# A nanobody against arsenate reductase

A phenylalanine on one of the target's helices was the most distinctive residue of this site, lying among aliphatic side chains and glutamates. The target was a glutaredoxin-type arsenate reductase from Gammaproteobacteria, and the binder was a 125-residue nanobody (VHH). All structures were computer models, and every effect on binding was predicted from them rather than measured.

Target sequence: MWTIYYNGDCSKSRAAREFLISNGIEFTTVNYLEGMLTADDIQALYTLIGGDLDAMVRTGEDEFKVIEGSWHSLSAPEKFIFIAENPRVLQRPIVSNGKKAVIARPTADLIAALID

Starting nanobody: QVQLVETGGGLVQTGGSLRLSCKASGRTSSTYIYGWFRQAPGKERDFVAKIIVVIGLTTYADSVKGRFTISRDNASNMVYLLMNNLKPEDTAVYYCAADERFKVLATRAEDYQYWGQGTQVTVSS

Predicted complex (target, then binder):
């Protein structure tokens, strides 16, 4: 089952959603700023993306700037908790086919890697 | 559950110093943030200071910067507030607070889940 982790105010999120629609892909939308993604959910995304936590954070957000100098000293579980509790720092959009996930930046064309 | 007990309040003259202590007990391993708040008569609880446990990062209200220092002893689960150069305006009940969430912008009382009973600090002229 395909899923998009989505922020409607983000042009890249809207482009990724249009990519899925134009390719006839059925998907579920997660409005992650409105929902409560858990640390376990963030860990699952980390695994599906292939294990790059630094790519999963938006370093320009106020919440990230607070802990920026200490980011590398946090353990991976602590980073999952941090992202879950400060969801604005989550890089978006994320598109998953259930087996793999991509961060569809800078372009939605990266979603093509999830198509068989 | 986390239980918090404050000690060290008292009467002190203007310009003096006090150190408040907060003993944390219970499920403290899941606590990410400790804070100090204060409440003057007829006022709401105002933010004083916080410490983010895992990284030791401290944040202070503008009114206390340079005068107050928050610290934590990991081994004893003690949280301290060293208050220097005290002023009559610092007179209040001081509360220790804690939260299990890693919300790094937590400076309002509603951001904290656990509270102590408070300790009175009175600064005389």
């Amino acid at each position: 089952m395909w899923t998009i982790y989505y922020n409607g105010d983000c042009s890249k999120s809207r482009a990724a959603r249009e990519f899925l629609i134009s390719n006839g892909i059925e998907f579920t939308t997660v409005n992650y700023l409105e929902g409560m993604l858990t640390a376990d959910d963030i860990q699952a995304l980390y695994t599906l993306i292939g294990g790059d936590l630094d790519a999963m954070v938006r370093t320009g957000e106020d919440e990230f700037k607070v802990i920026e100098g200490s980011w590398h000293s946090l353990s991976a579980p602590e980073k999952f908790i941090f992202i879950a509790e400060n969801p604005r720092v989550l890089q978006r959009p994320i598109v998953s086919n259930g087996k793999k996930a991509v961060i569809a930046r800078p372009t939605a064309d990266l979603i093509a890697a999830l198509i068989d | 559950q986390v239980q918090l007990v404050e000690t060290g309040g008292g009467l002190v003259q203007t310009g003096g110093s006090l150190r408040l202590s907060c003993k944390a007990s219970g499920r403290t391993s899941s606590t990410y943030i400790y804070g100090w708040f204060r409440q003057a008569p007829g006022k709401e609880r105002d933010f004083v200071a916080k410490i983010i446990v895992v990284i030791g990062l401290t944040t202070y209200a503008d009114s206390v910067k340079g005068r107050f220092t928050i610290s934590r002893d990991n081994a004893s689960n003690m949280v301290y507030l060293l208050m220097n150069n005290l002023k009559p305006e610092d007179t209040a009940v001081y509360y220790c607070a804690a939260d299990e969430r890693f919300k790094v912008l937590a400076t309002r009382a509603e951001d904290y889940q656990y509270w102590g009973q408070g300790t009175q600090v009175t600064v005389s002229s």

Residues are numbered sequentially along each chain, without an antibody numbering scheme. In the starting model, the target's phenylalanine, F82, touched the binder's F102 and V104, both in CDR3. CDR2 lay against target residues V66, I67, S70 and L74, and CDR1 reached target I81. Each mutant was built on the best design so far and compared with it. All mutations were in the binder.

## 1. F102S

F102S was predicted to weaken binding. The phenylalanine in CDR3 had rested against target I81, F82 and E85, with a backbone hydrogen bond to N86. With serine, the nanobody could not be placed reliably on the target. A small polar side chain probably left too much of this hydrophobic surface uncovered.

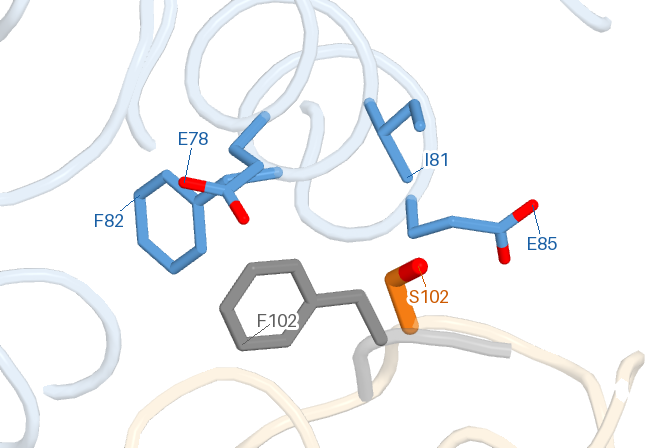
F102S near target E78, I81, F82 and E85, with the old side chain in gray, the new one in orange and target residues in blue. Dashes in these pictures mark polar contacts in a single prediction; some don't hold up in repeat predictions, and the text doesn't count them.

## 2. F102P

The F102P mutant ranked worse, and its binding mode was also uncertain. Proline is nonpolar but lacks the reach of a phenyl ring toward target I81 and F82. It also constrains the backbone, which may have disturbed the hydrogen bond to target N86.

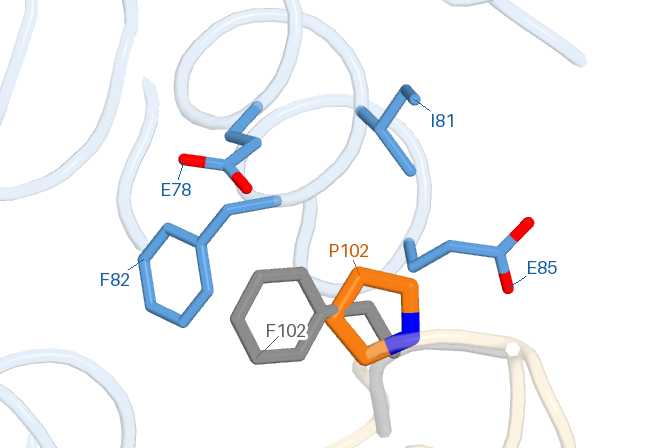
F102P beside target E78, I81, F82 and E85.

## 3. R101Y+L105Y

R101Y+L105Y was expected to be a weaker binder. In CDR3, R101 had lain against target E85 and L105 against target E63, but the mutant gave no dependable model of the complex. Losing a positive charge beside a glutamate could have hurt, as could the extra bulk at 105; the two effects could not be separated.

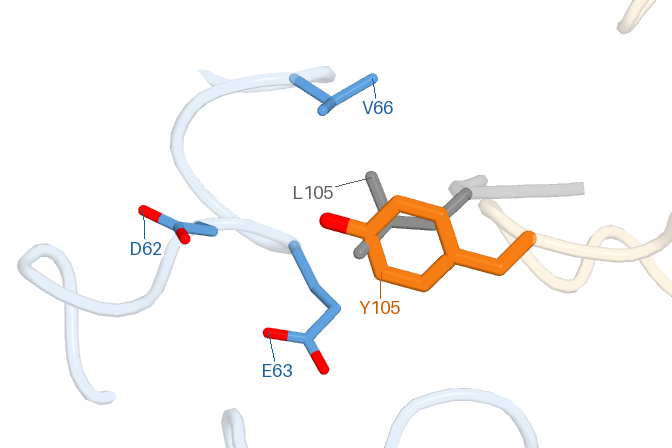
The L105Y mutation with target D62, E63 and V66.

## 4. V104F

V104F ranked worse. The CDR3 valine had nestled among target E63, V66 and F82, whereas the phenylalanine mutant found no convincing placement. Both side chains are hydrophobic, so the ring was probably too large for the space.

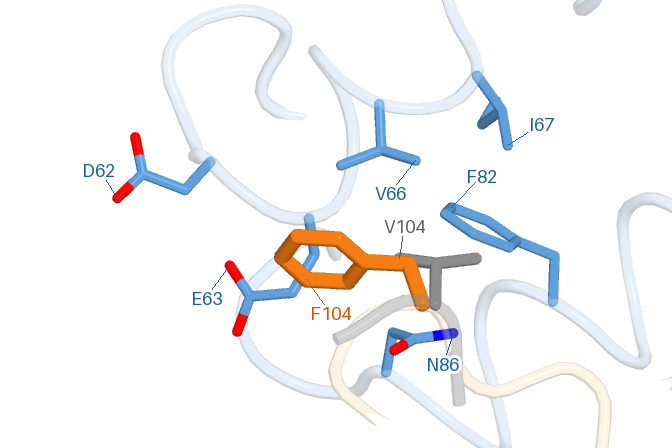
V104F among target D62, E63, V66, I67, F82 and N86.

## 5. L57V

L57V was predicted to strengthen binding and became the best design so far. The leucine in CDR2 had leaned on target V66, which the shorter valine only grazed. Reduced contact did not explain the gain, though it suggested that close packing here was dispensable.

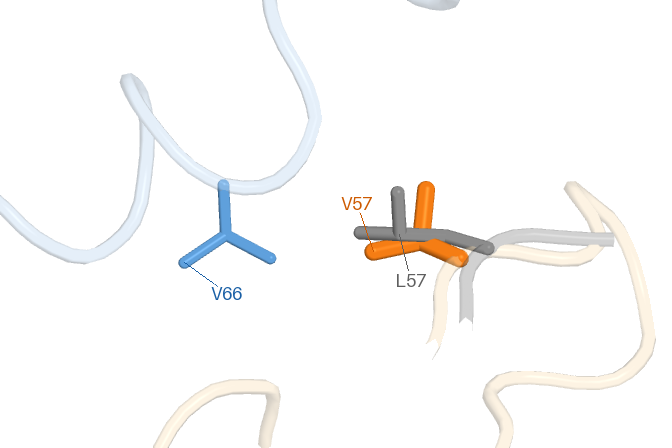
L57V next to target V66.

## 6. I55M+F102K

I55M+F102K ranked far worse, leaving the L57V design in place. I55 in CDR2 had contacted target I67 and S70, and F102 had covered I81 and F82; the mutant's position on the target was unresolved. A charged lysine on that hydrophobic patch was a plausible cause, in line with the other replacements of F102, but the flexible methionine may have contributed.

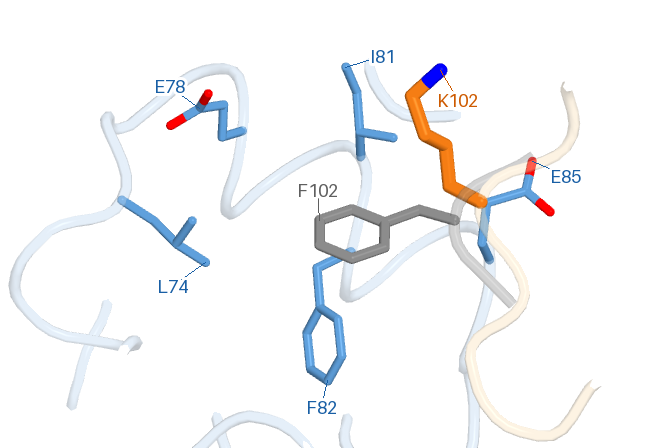
The F102K mutation with target L74, E78, I81, F82 and E85.

## 7. V54L+K103R

V54L+K103R was expected to be a stronger binder, and both mutations were carried forward. In CDR2, the longer L54 retained valine's contact with target L74 and also reached E78. In CDR3, R103 lay against target E85 as the lysine had, keeping a positive charge by the acid. The added reach at 54 may have helped, but neither mutation was tested alone.

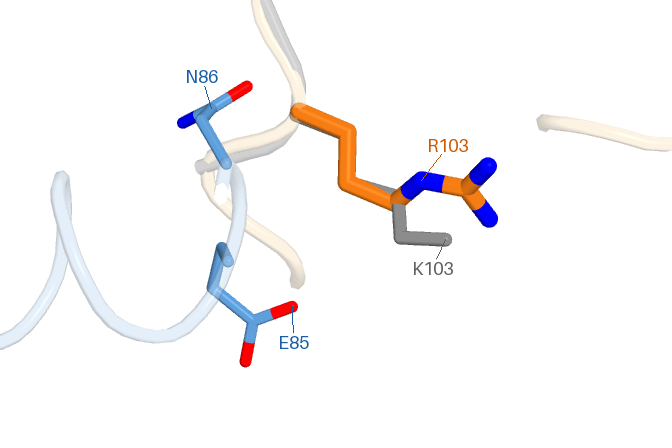
The K103R mutation beside target E85 and N86.

## 8. D99L

D99L ranked far better and was kept. Neither aspartate nor leucine at this CDR3 position touched the target consistently. Elsewhere, binder R101 gained a salt bridge to target E85, while binder Y32 lost its close contact with I81. The effect was presumably indirect: removing the aspartate may have freed R101 or reshaped the loop, and it also took a negative charge away from a binder facing an acidic site.

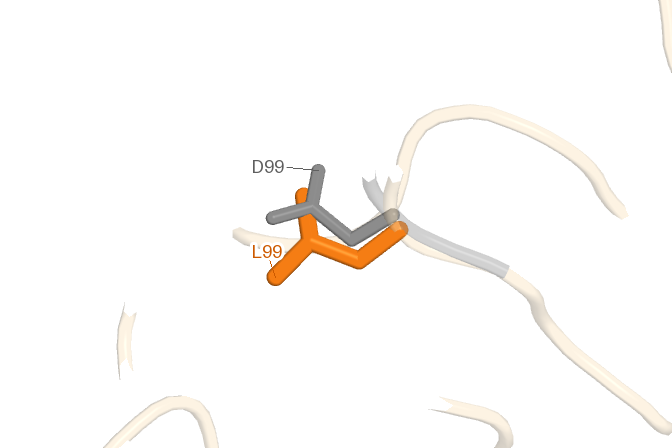
D99L, with no target residue close enough to be drawn.

## 9. L54I

L54I left predicted binding about the same, so leucine stayed. Both isomers contacted target L74 and E78. This part of the site appeared indifferent to where an aliphatic side chain of that size branched.

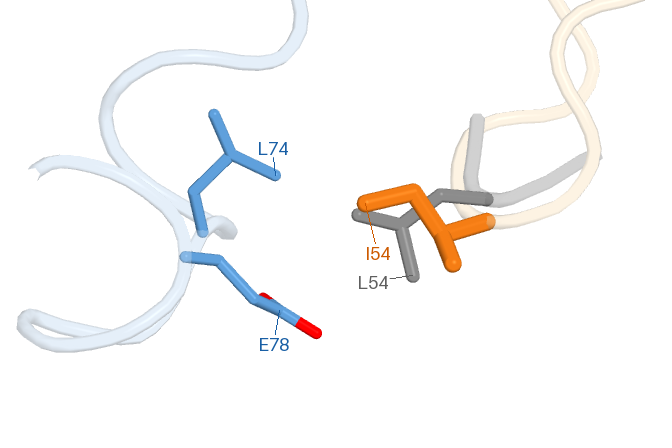
L54I against target L74 and E78.

## 10. R101H+R103Y

R101H+R103Y was predicted to weaken binding. By this stage, both CDR3 arginines formed salt bridges with target E85. H101 still touched that glutamate and made a hydrogen bond to it, while Y103 only brushed target E85 and N86. Trading both charge pairs for largely neutral contacts probably accounted for the loss, although each arginine's share was unknown.

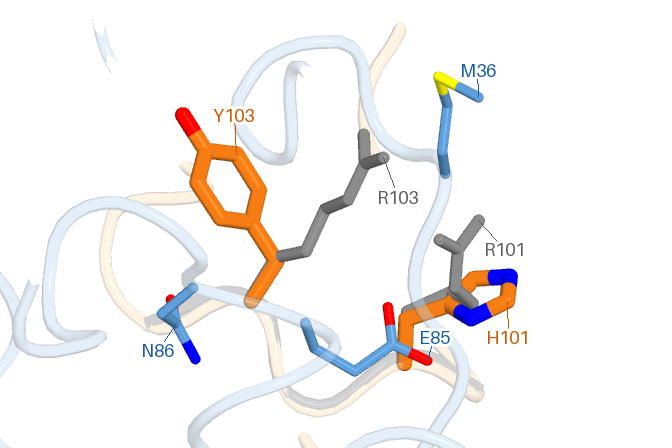
R101H+R103Y near target M36, E85 and N86.

## 11. V104N

The V104N mutant was expected to be a far weaker binder. Valine had fitted against target E63, V66 and F82, and in the best design so far its backbone also hydrogen-bonded to N86. Asparagine yielded no trustworthy arrangement of the complex. It is close to valine in size, so the likely problem was a polar amide in a mostly hydrophobic space.

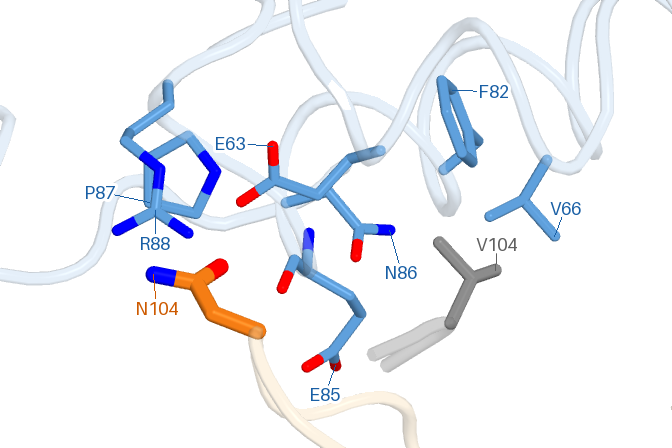
V104N, laid onto the earlier design's pose, with target residues including E63, V66, F82 and N86.

## 12. Y32R

Y32R ranked far worse. Tyrosine and arginine at this CDR1 position both made only glancing contact with target I81, and binder L105 gained a contact with target D62. These contacts did not account for so large a drop. The tyrosine may have supported the nanobody's own loops in a way that a flexible, charged side chain could not.

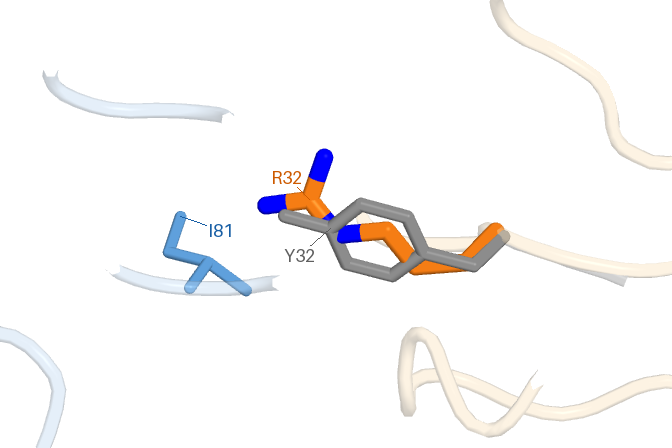
Y32R beside target I81.

## 13. Y32F

Y32F ranked about level with the best design so far and was not adopted. The faint contact with target I81 disappeared, and binder L105 again reached target D62. The hydroxyl thus seemed unnecessary. Set against Y32R, the result suggested that the ring mattered, perhaps within the nanobody itself.

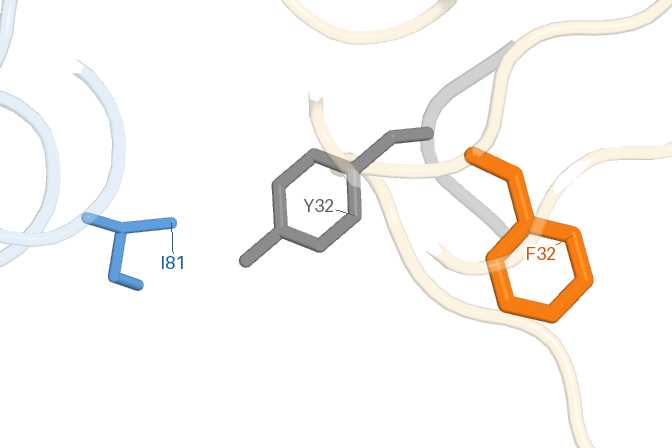
Y32F near target I81.

## 14. V57F

V57F made little difference to predicted binding, and valine was retained. Phenylalanine restored the firm contact with target V66 that leucine had once made. As with L57V, more contact from this CDR2 position did not translate into a better rank.

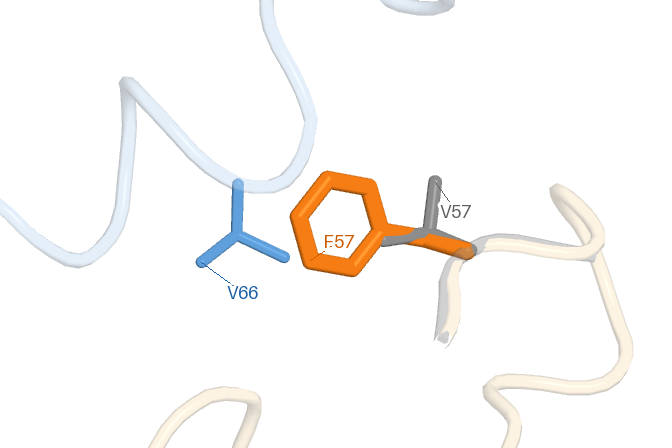
V57F alongside target V66.

## 15. K50T+T107Y

K50T+T107Y was predicted to strengthen binding and became the best design so far. Neither position 50 in CDR2 nor 107 in CDR3 had a lasting contact with the target, before or after. However, binder F102 gained target L74 and lost E85, while binder L105 gained target D62 and V66. The pair may have reseated CDR3 on more hydrophobic surface, but neither mutation could be credited individually.

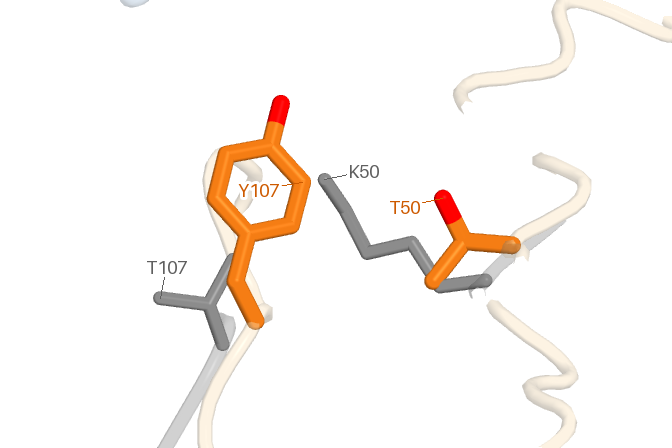
K50T+T107Y, with no target residue near enough to be shown.

## 16. L54F+I55V

L54F+I55V was expected to bind more weakly. L54 had rested against target E78, which F54 scarcely reached. I55 had spanned target I67, S70 and L74, and the shorter valine lost I67. Both CDR2 positions gave up contact, so either could have caused the decline.

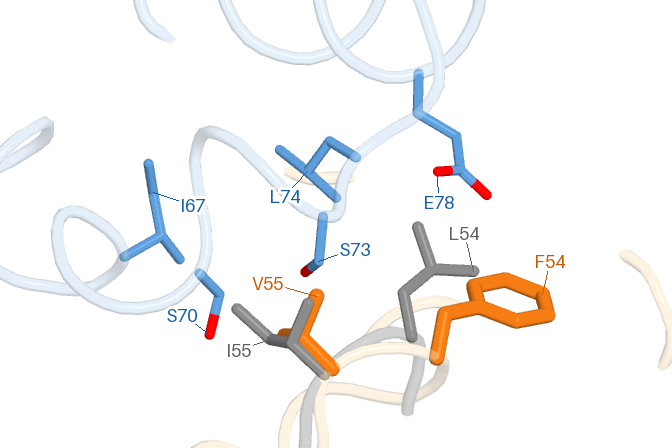
L54F+I55V with target I67, S70, S73, L74 and E78.

## 17. Y32H+L54E

Y32H+L54E ranked worse. In CDR1, histidine skimmed target I81 much as tyrosine had. In CDR2, E54 kept the contact with target E78 but brought two negative charges together, while binder F102 regained target E85. Repulsion was the most visible explanation, though the sensitivity of position 32 meant that histidine could also have played a part.

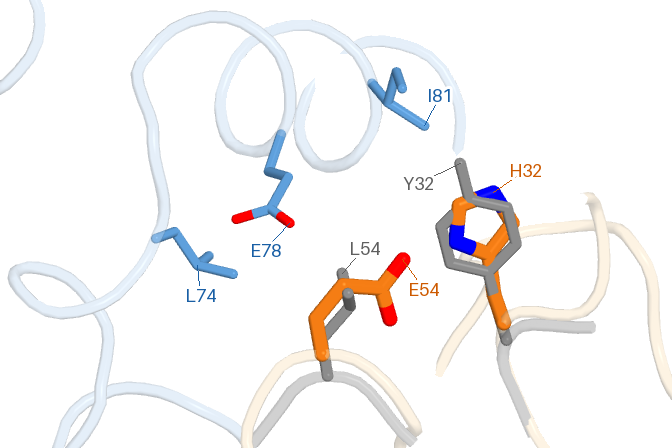
Y32H+L54E near target L74, E78 and I81.

## 18. F102M+V104I

F102M+V104I was predicted to weaken binding greatly. M102 held on to target F82 but lost L74 and I81. I104 kept valine's contacts and also pressed against target N86, and both backbone hydrogen bonds to N86 survived. Target V66 gained contact with binder V57 and lost it with L105. The missing aromatic ring was the likelier cause, although crowding by isoleucine could not be excluded.

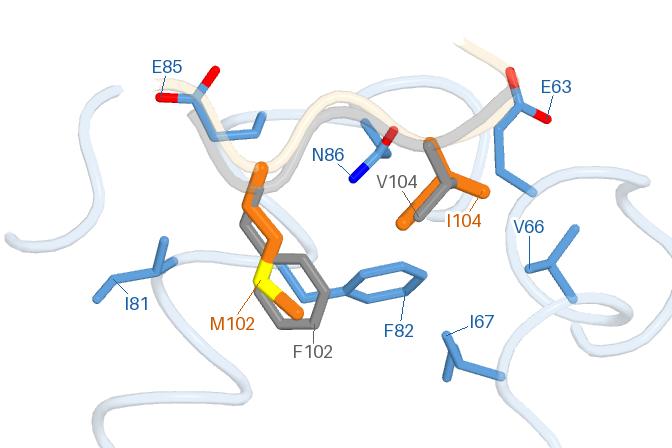
F102M+V104I among target E63, V66, I67, I81, F82, E85 and N86.

## The best design

The best design overall came from mutant 15 and carried K50T+V54L+L57V+D99L+K103R+T107Y. It ranked far better than the starting nanobody, and its interface was modelled with confidence.

Final nanobody: QVQLVETGGGLVQTGGSLRLSCKASGRTSSTYIYGWFRQAPGKERDFVATIIVLIGVTTYADSVKGRFTISRDNASNMVYLLMNNLKPEDTAVYYCAALERFRVLAYRAEDYQYWGQGTQVTVSS

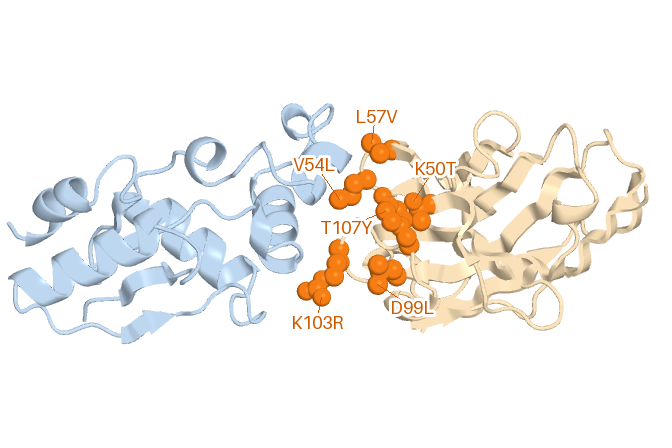
The whole final complex, with the target in pale blue, the binder in pale orange and side chains that differ from the start as orange spheres.

## What this target wants from a binder

The predictions favored a hydrophobic CDR3 core around target F82. Phenylalanine at binder position 102 covered target L74, I81 and F82, and a compact valine at 104 fitted against E63, V66 and F82. Both also made backbone hydrogen bonds to target N86. Every mutant that replaced either residue ranked worse.

Around that core, the models favored positive charge facing target E85, with arginines at binder 101 and 103; R101 supplied the salt bridge in the final complex. Aliphatic side chains completed the interface: leucine or isoleucine at 54 by target E78, I55 across target I67, S70 and L74, and L105 along target D62, E63 and V66. Away from the main contacts, the predictions preferred leucine to aspartate at 99, T50 with Y107 as a pair, and tyrosine or phenylalanine at 32.

Extra bulk at 57 brought no predicted benefit. The predictions argued against losing the ring at 102, a polar or bulky residue at 104, arginine at 32 and, less certainly, an acidic side chain facing target E78.